The target was the Protein IMPACT homolog from Crassostrea.

Target sequence: MYITGKSVEDNGNRFIGHATTAISYKQIRKSIVEVMRKEGVPSATHNVYAFRFQGQDGTIHEGSDDDGEYGAGRHLLKSLTDHEINNVLVIVSRWFSGNKLGPRRFTHISEVGLSAAKKLANNGLRKCIVLIPQ

Starting nanobody (both chains are numbered sequentially): QVQLQESGGGLVQAGGSLRLSCAVSGSTVSSLDMGWYRQAPGKQREFVASIVLRRFTDYRDSVKGRFTISRDNAKNTVYLQMNSLKPEDTAVYYCNAIDPLNPDSDDEIDYWGQGTQVTVSS

Backbone model:
């Protein structure tokens, strides 16, 4: 199941993030389908995603997809890495208004993506698998 | 019931190329989440590549840029194009399918092929 974070609107552009726990490529594949079934999400101009999970052997597995928002997938992945967020798939939906935002679009993508990931961690009080080194 | 049949494996020199095929029967390839896994002797089966919803592709880091997953809906077939092959790519390669639209089960339904051997000599 996935958690939806806050939304951002800027000059008619809408951004919203979705996050789910994922610890395998099988879960990544299944979770993409689940989020893409949500009403409104298939109509988004871009559905950017990034994931990062640790396998049982300790190996880190990462991936991202821009879905036409050039550079956004890697940007979102870097945001997860910089915040030490693991065992998660994050999808950010953007509806393009016709009004370009330049670099601000990456700020929004990170913001709504992290919002969903952090909300997921809070809602999974007992069983959150987000690994934060201390 | 969905059935998967791999072909195209073989022996190839390092730096060479192979194209694996996975013929799908019992469903249409476009309605399935398709992927490739591999298993070397004494190792666990590992993810290689996937194509989800006809457009979202992912690759294991060690094969990114060298391998390409694709599908041909007319032939109901998924391919794995493997370029710049290395000895560490030696494994049995398995085609995998997941039915994302199975509304009557909480259990995932995975379909697996029998595998095809890829051997890369140095």
């Amino acid at each position: 199941m996935y958690i939806t974070g806050k939304s951002v609107e800027d000059n008619g552009n809408r951004f919203i993030g979705h996050a789910t726990t994922a610890i395998s490529y099988k879960q990544i594949r299944k979770s993409i389908v689940e989020v893409m079934r949500k009403e409104g999400v298939p109509s988004a101009t871009h559905n950017v995603y990034a994931f990062r999970f640790q396998g049982q052997d300790g190996t880190i597995h990462e991936g991202s997809d821009d879905d036409g928002e050039y550079g956004a997938g890697r940007h979102l992945l870097k945001s997860l890495t910089d915040h030490e967020i693991n065992n998660v798939l994050v999808i950010v939906s953007r509806w393009f208004s016709g009004n370009k935002l330049g670099p601000r679009r990456f700020t929004h993508i990170s913001e709504v993506g992290l919002s969903a990931a952090k909300k997921l961690a809070n809602n999974g009080l007992r069983k959150c698998i987000v690994l934060i080194p201390q | 019931q969905v059935q998967l049949q791999e072909s195209g494996g073989g022996l190839v020199q390092a730096g060479g190329s192979l194209r694996l095929s996975c013929a799908v029967s019992g469903s249409t390839v476009s309605s399935l989440d398709m992927g490739w896994y591999r298993q070397a002797p004494g190792k666990q089966r590992e993810f290689v590549a996937s194509i989800v919803l006809r457009r979202f592709t992912d690759y294991r880091d060690s094969v990114k840029g060298r391998f390409t997953i694709s599908r041909d809906n007319a032939k109901n077939t998924v391919y794995l194009q493997m370029n710049s092959l290395k000895p560490e790519d030696t494994a049995v390669y398995y085609c995998n399918a997941i039915d994302p639209l199975n509304p009557d089960s909480d259990d995932e339904i995975d379909y697996w092929g029998q595998g095809t051997q890829v051997t890369v000599s140095s």

All structures and effects on binding described here came from computational prediction, not from laboratory measurement.

The first variant, T57->I + L101->K, changed two peripheral binder residues: T57 in CDR2 grazed target Y49 and D65, and L101 in CDR3 grazed target R37. When introduced, the pair was predicted to impair binding, and the starting design remained the incumbent, the best design so far. No reliable pose emerged, and such marginal contacts did not explain the loss.

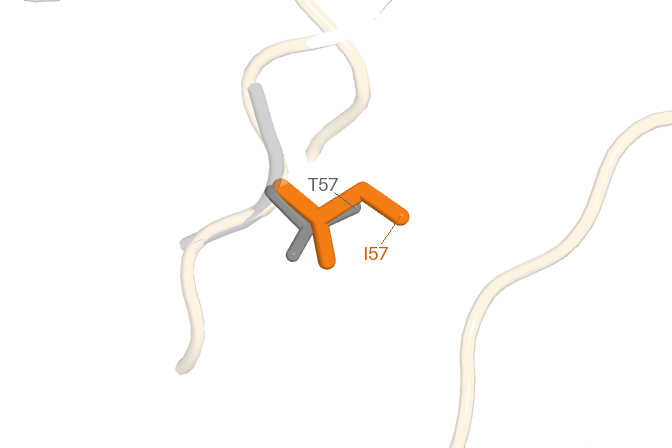
T57->I overlaid on the earlier pose, with the old side chain gray and the new one orange; target residues, blue in these close-ups, are too distant to appear. Only one of the repeated predictions is pictured each time, with dashes for its possible hydrogen bonds; only those that persist from model to model count as bonds in the text.

F56->L altered a CDR2 residue that lay against target I32, M36, Y49 and D67. Taken on its own, it appeared to disfavor binding in the model and was dropped. The complex could not be placed with confidence. Leucine is hydrophobic but smaller than phenylalanine, and may have underfilled the space between the target's helix and strand.

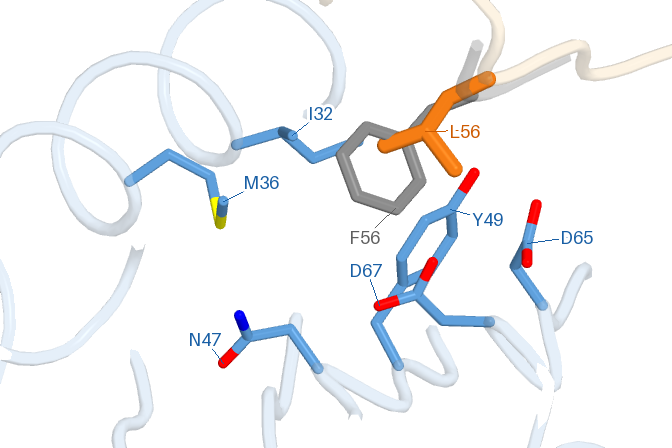
F56->L overlaid on the earlier pose, near target I32, M36, Y49 and D67.

I98->Q + D110->E addressed CDR3, where I98 rested on target K26 and R29 and D110 formed a salt bridge with K26. With these mutations, the binder was predicted to hold the target less firmly, and neither was kept. The pose was uncertain. Glutamine may have suited the aliphatic stems of those basic residues poorly, or the longer acid may have misplaced its charge.

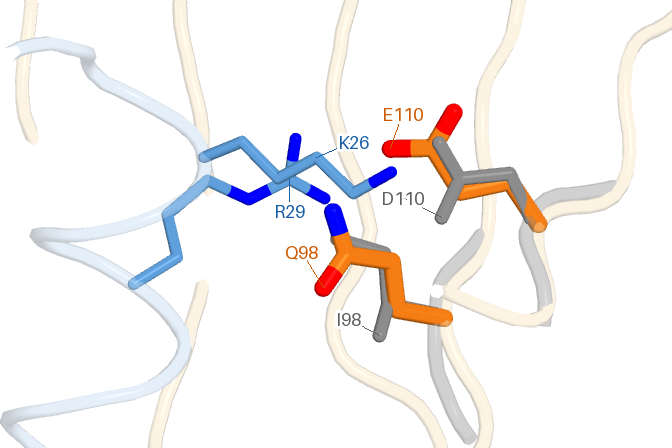
I98->Q + D110->E overlaid on the earlier pose, with target K26 and R29.

S50->Y enlarged a CDR2 serine that sat against R29 on the target helix. Introduced into the starting binder, it impaired predicted binding and was set aside. No dependable pose was obtained. Binder D33, Y37 and N96 all hydrogen-bonded to this arginine, so a bulky ring plausibly crowded their network.

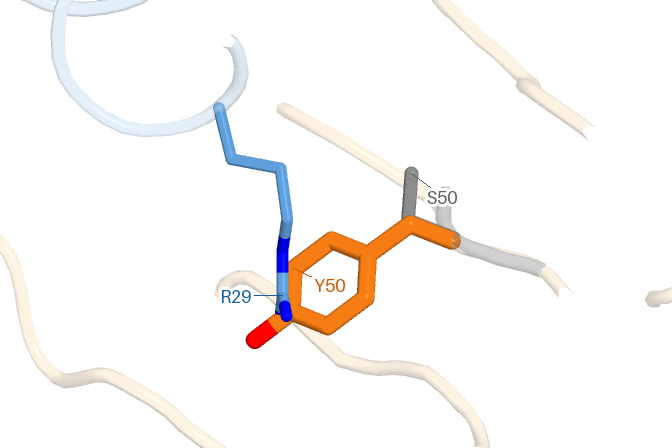
S50->Y overlaid on the earlier pose, beside target R29.

I98->F put an aromatic ring in place of the CDR3 isoleucine lying on target K26 and R29. By itself, it appeared to disfavor binding in the prediction, and the incumbent stood. The binder's placement was unresolved. Since the side chain remained nonpolar, size or shape was the likelier problem.

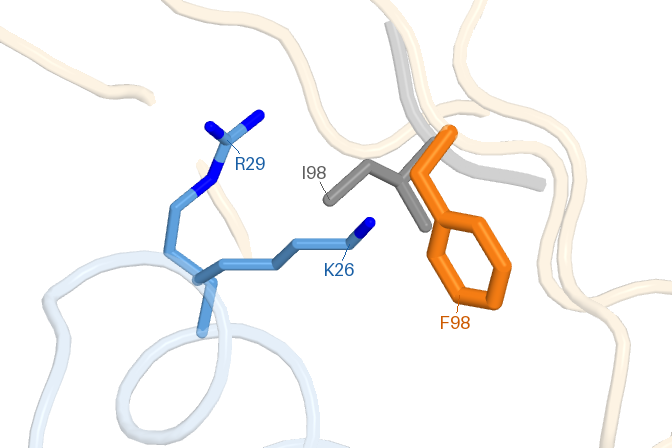
I98->F overlaid on the earlier pose, with target K26 and R29.

D33->T + N96->Q + L101->W changed two partners of target R29, the salt-bridging D33 in CDR1 and the hydrogen-bonding N96 in CDR3, along with the leucine near target R37. The resulting binder was computed to hold the target less firmly and was discarded. It had no trustworthy pose. Removing a countercharge and lengthening an amide could each have disturbed the arginine's surroundings, but the effects were not separable.

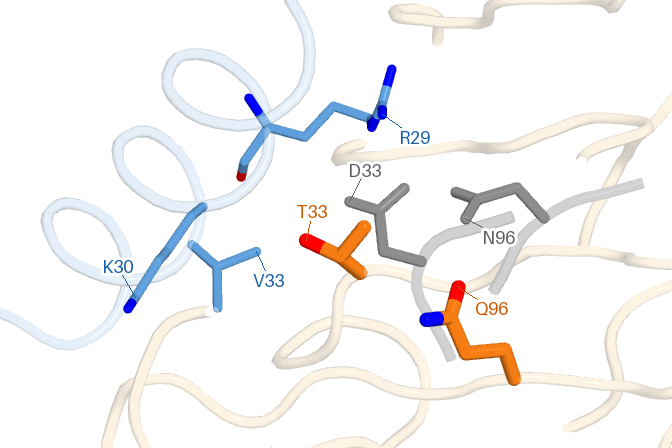
D33->T and N96->Q, with target R29, K30 and V33.

I98->V + D99->S + P100->L rewrote three consecutive CDR3 residues. I98 touched target K26 and R29, D99 had no stable contact, and P100 lay on target V33 with a backbone hydrogen bond to R37. Together the mutations were predicted to impair binding and were not retained. Without a confident structure, reduced packing at position 98 could not be distinguished from a change in loop shape.

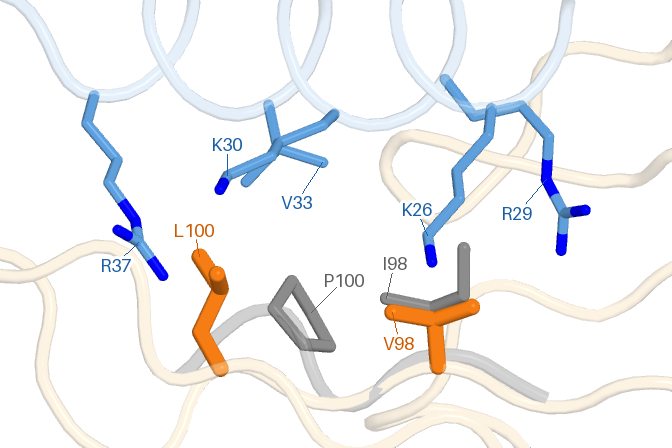
P100->L and I98->V overlaid on the earlier pose, with target K26, R29, K30, V33 and R37.

D33->Y + S50->E + V52->Y replaced three binder residues that all contacted target R29, with V52 in CDR2 also reaching I32. Taken together, they appeared to disfavor binding in the model, leaving the incumbent unchanged. The pose was indeterminate. Losing the D33 salt bridge or crowding the arginine may have been responsible, though no single mutation could be blamed.

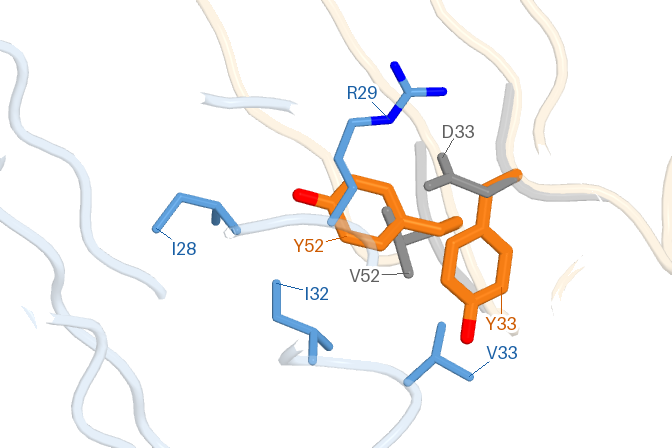
V52->Y and D33->Y overlaid on the earlier pose, with target I28, R29, I32 and V33.

S50->V + R55->H + F56->L changed the CDR2 serine beside target R29, the arginine paired with D67 in a target loop, and the phenylalanine against I32, M36, Y49 and D67. With this set, the binder was expected to hold the target less firmly, and it was rejected. No reliable complex was predicted. F56->L had already been unfavorable alone, and a mostly neutral histidine would probably weaken the salt bridge.

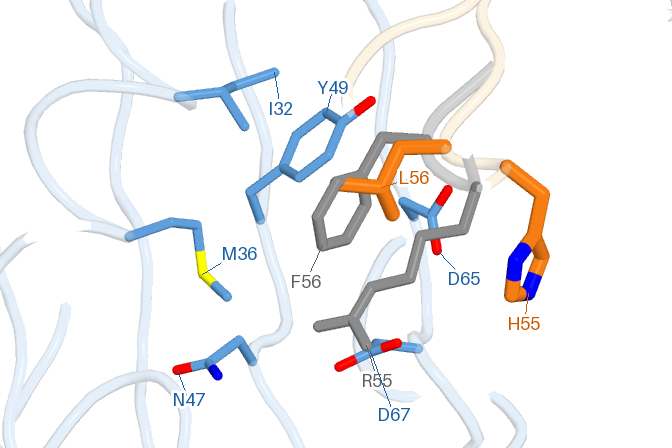
F56->L and R55->H overlaid on the earlier pose, with target I32, M36, Y49 and D67.

T57->I + P100->M + L101->E combined the two peripheral sites, near target Y49, D65 and R37, with the proline on target V33. When introduced, these mutations impaired predicted binding and were abandoned. The model settled on no clear pose. T57->I was shared with the first variant, but its individual effect remained unknown.

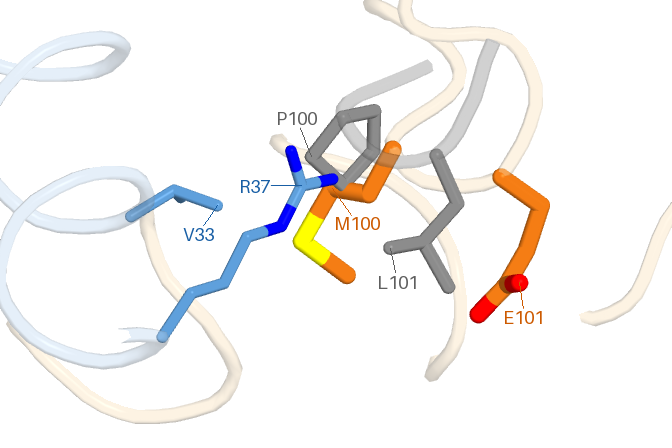
P100->M and L101->E overlaid on the earlier pose, with target V33 and R37.

M34->P + L53->V altered a CDR1 methionine that only brushed target R29 and a CDR2 leucine resting on target V33 and M36. As a pair, they appeared to disfavor computed binding and were not adopted. The pose was again uncertain. Proline lacks a backbone NH and may have distorted the strand supporting CDR1, while valine would have had less reach toward the helix.

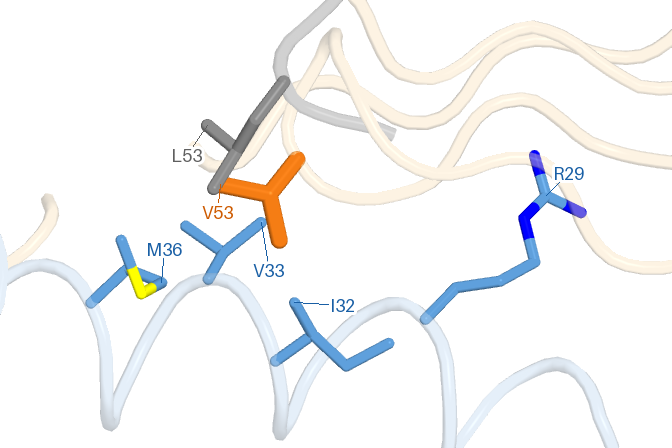
L53->V overlaid on the earlier pose, with target R29, I32, V33 and M36.

L53->M + R54->S + L101->K changed the leucine on target V33 and M36, a neighboring CDR2 arginine with no stable contact, and the leucine grazing target R37. With all three, the binder was predicted to hold the target far more firmly, and this variant became the incumbent. M53 still lay on V33 and M36, S54 made no lasting contact, and K101 only skimmed R37. The flexible methionine may have fitted the helix more easily, but these nearly unchanged contacts did not explain the gain, and no mutation could be credited alone.

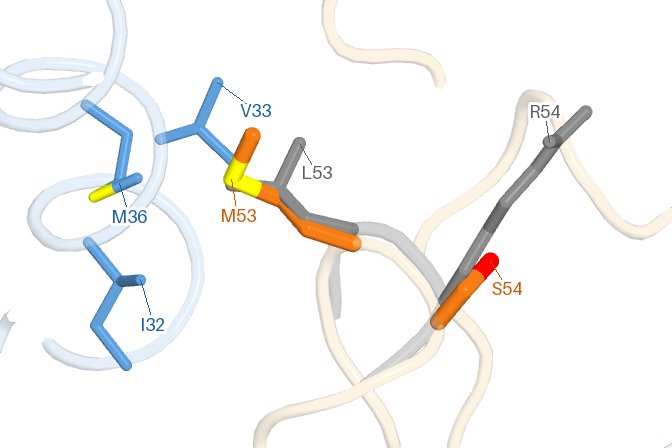
L53->M and R54->S, with target I32, V33 and M36.

G35->K + S50->T + D107->E was built on the new incumbent, in which binder G35 (CDR1) and S50 bordered target R29 and D107 (CDR3) lightly touched target K26. Introducing the set was predicted to impair binding severely, and it was dropped. No credible pose resulted. A lysine in place of glycine would have added both bulk and like charge near R29, a plausible but unisolated cause.

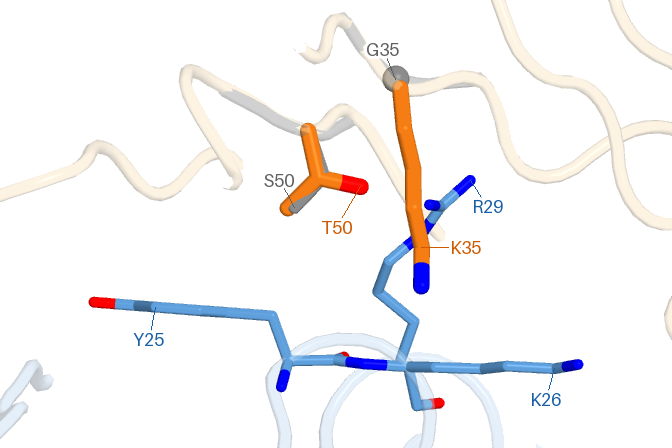
S50->T and G35->K overlaid on the earlier pose, with target Y25, K26 and R29.

D58->L + P100->W replaced a CDR2 aspartate that hydrogen-bonded to target Y49 and lay against Y49 and F51, together with the proline contacting target V33 and R37. Taken together, they appeared to favor binding in the model, and both entered the incumbent. L58 gave up the hydrogen bond but packed against Y25, I28, Y49 and F51, a largely nonpolar patch likely to suit leucine better than a charged group. W100 lost the bond to R37 and spread across K26, R29, K30 and V33. Binder D33 also regained its salt bridge and packing with R29, and binder T57 gained a backbone hydrogen bond to Y49. Broader nonpolar burial probably helped, although the two contributions were not separated.

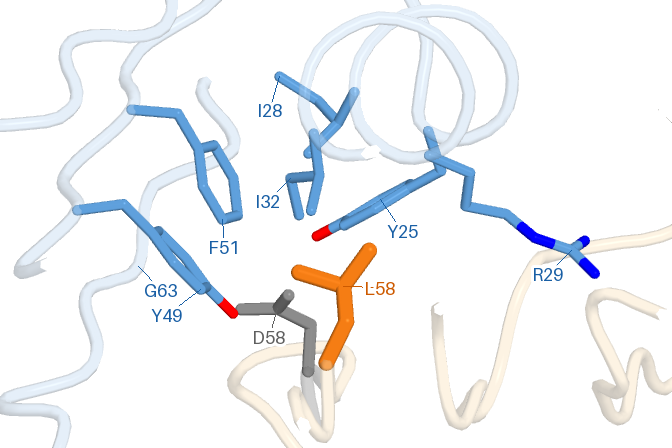
D58->L, with target Y25, I28, Y49 and F51.

S50->Y was then tested on this incumbent, where the serine still abutted target R29. With the tyrosine, the binder was predicted to hold the target far less firmly, so serine stayed. Y50 reached target Y25 as well as R29, but binder V52 lost R29, binder I98 lost K26, and binder K64 lost its hydrogen bond to the backbone of target S64. The ring seemed to gain one contact by displacing its neighbors.

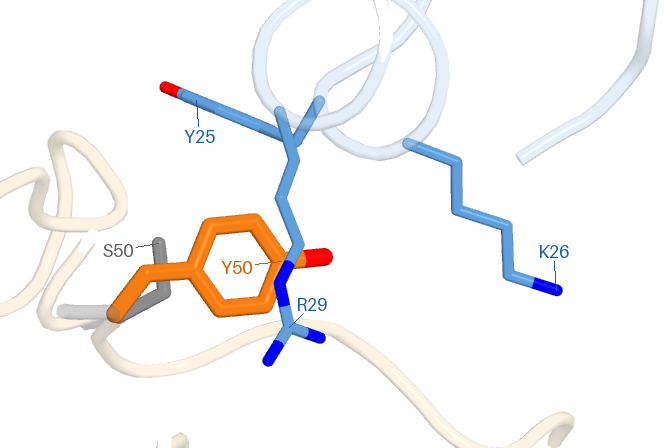
S50->Y, with target Y25, K26 and R29.

S50->Y + R55->H + F56->Y changed the same serine, the arginine bridging to target D67, and the phenylalanine now touching target I32, M36, N47, Y49 and D67. When introduced, the combination greatly impaired predicted binding and was not carried forward. H55 made a hydrogen bond to D67 in place of the salt bridge, and Y56 retained only I32 and M36. Y50 lay on R29, which lost its hydrogen bonds to binder D33 and N96. New contacts from binder M53 to R37 and binder E108 to R29 evidently did not compensate. Because S50->Y was highly unfavorable alone, the cost of the other two mutations was unclear.

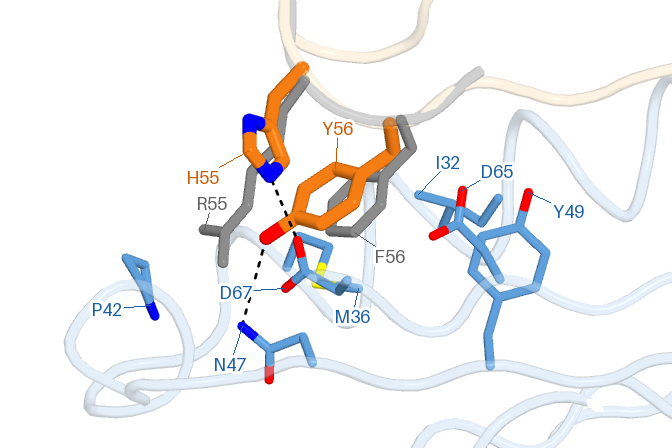
F56->Y and R55->H, with target I32, M36, N47, Y49 and D67.

V52->Y enlarged the CDR2 valine that lay on target R29 and I32. Taken on its own, it appeared to favor binding in the prediction and was retained. Y52 shifted along the helix to V33 and M36, taking over the contacts of binder M53. Binder D33 lost its packing on R29, while binder F47 gained R29, R60 gained target Y25, and R55 hydrogen-bonded to the backbone of target A44. The ring probably found room on the nonpolar surface beyond the arginine. The eighth variant had included this mutation, but on the starting binder and alongside two other changes around R29.

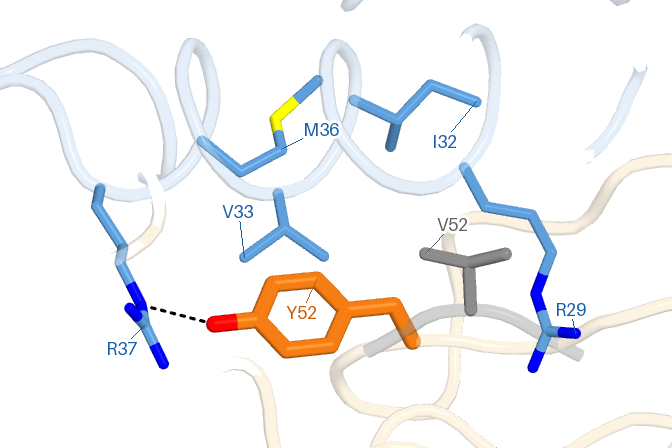
V52->Y, with target R29, I32, V33, M36 and R37.

This variant was the best overall, with a confidently modelled interface and far stronger predicted binding than the start. It carried V52->Y + L53->M + R54->S + D58->L + P100->W + L101->K.

Final sequence: QVQLQESGGGLVQAGGSLRLSCAVSGSTVSSLDMGWYRQAPGKQREFVASIYMSRFTLYRDSVKGRFTISRDNAKNTVYLQMNSLKPEDTAVYYCNAIDWKNPDSDDEIDYWGQGTQVTVSS

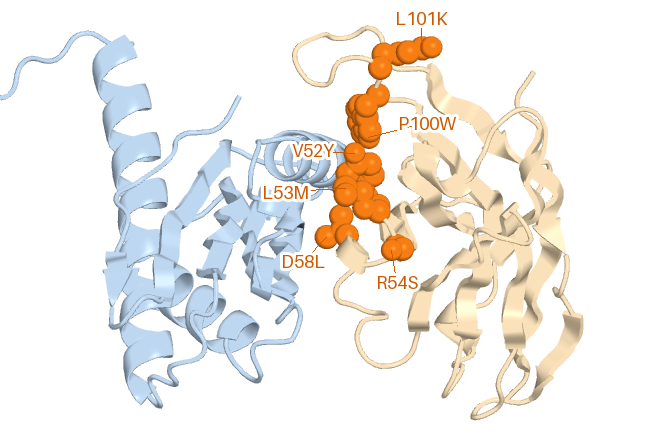
The final complex, with the target pale blue, the binder pale orange and the side chains that differ from the start as orange spheres.

The predictions favored a binder organized around target R29, with an acid at binder position 33, hydrogen-bonding partners at Y37 and N96, a small serine at 50 and isoleucine at 98. Around this center, the best design covered the target with nonpolar and aromatic side chains: Y52 on V33 and M36, F56 on M36 and N47, L58 on Y25, I28, Y49 and F51, and W100 along the helix from K26 to V33. Complementary charges lined the edges, with binder E108 and D110 meeting K26, D106 meeting K30, R55 meeting D67 and K64 meeting D65. The clearest changes to avoid were tyrosine at 50, phenylalanine at 98 and leucine at 56. Combinations that removed the charge at 33 or 55, or put proline at 34 or lysine at 35, were also disfavored, although none of those mutations was tested alone.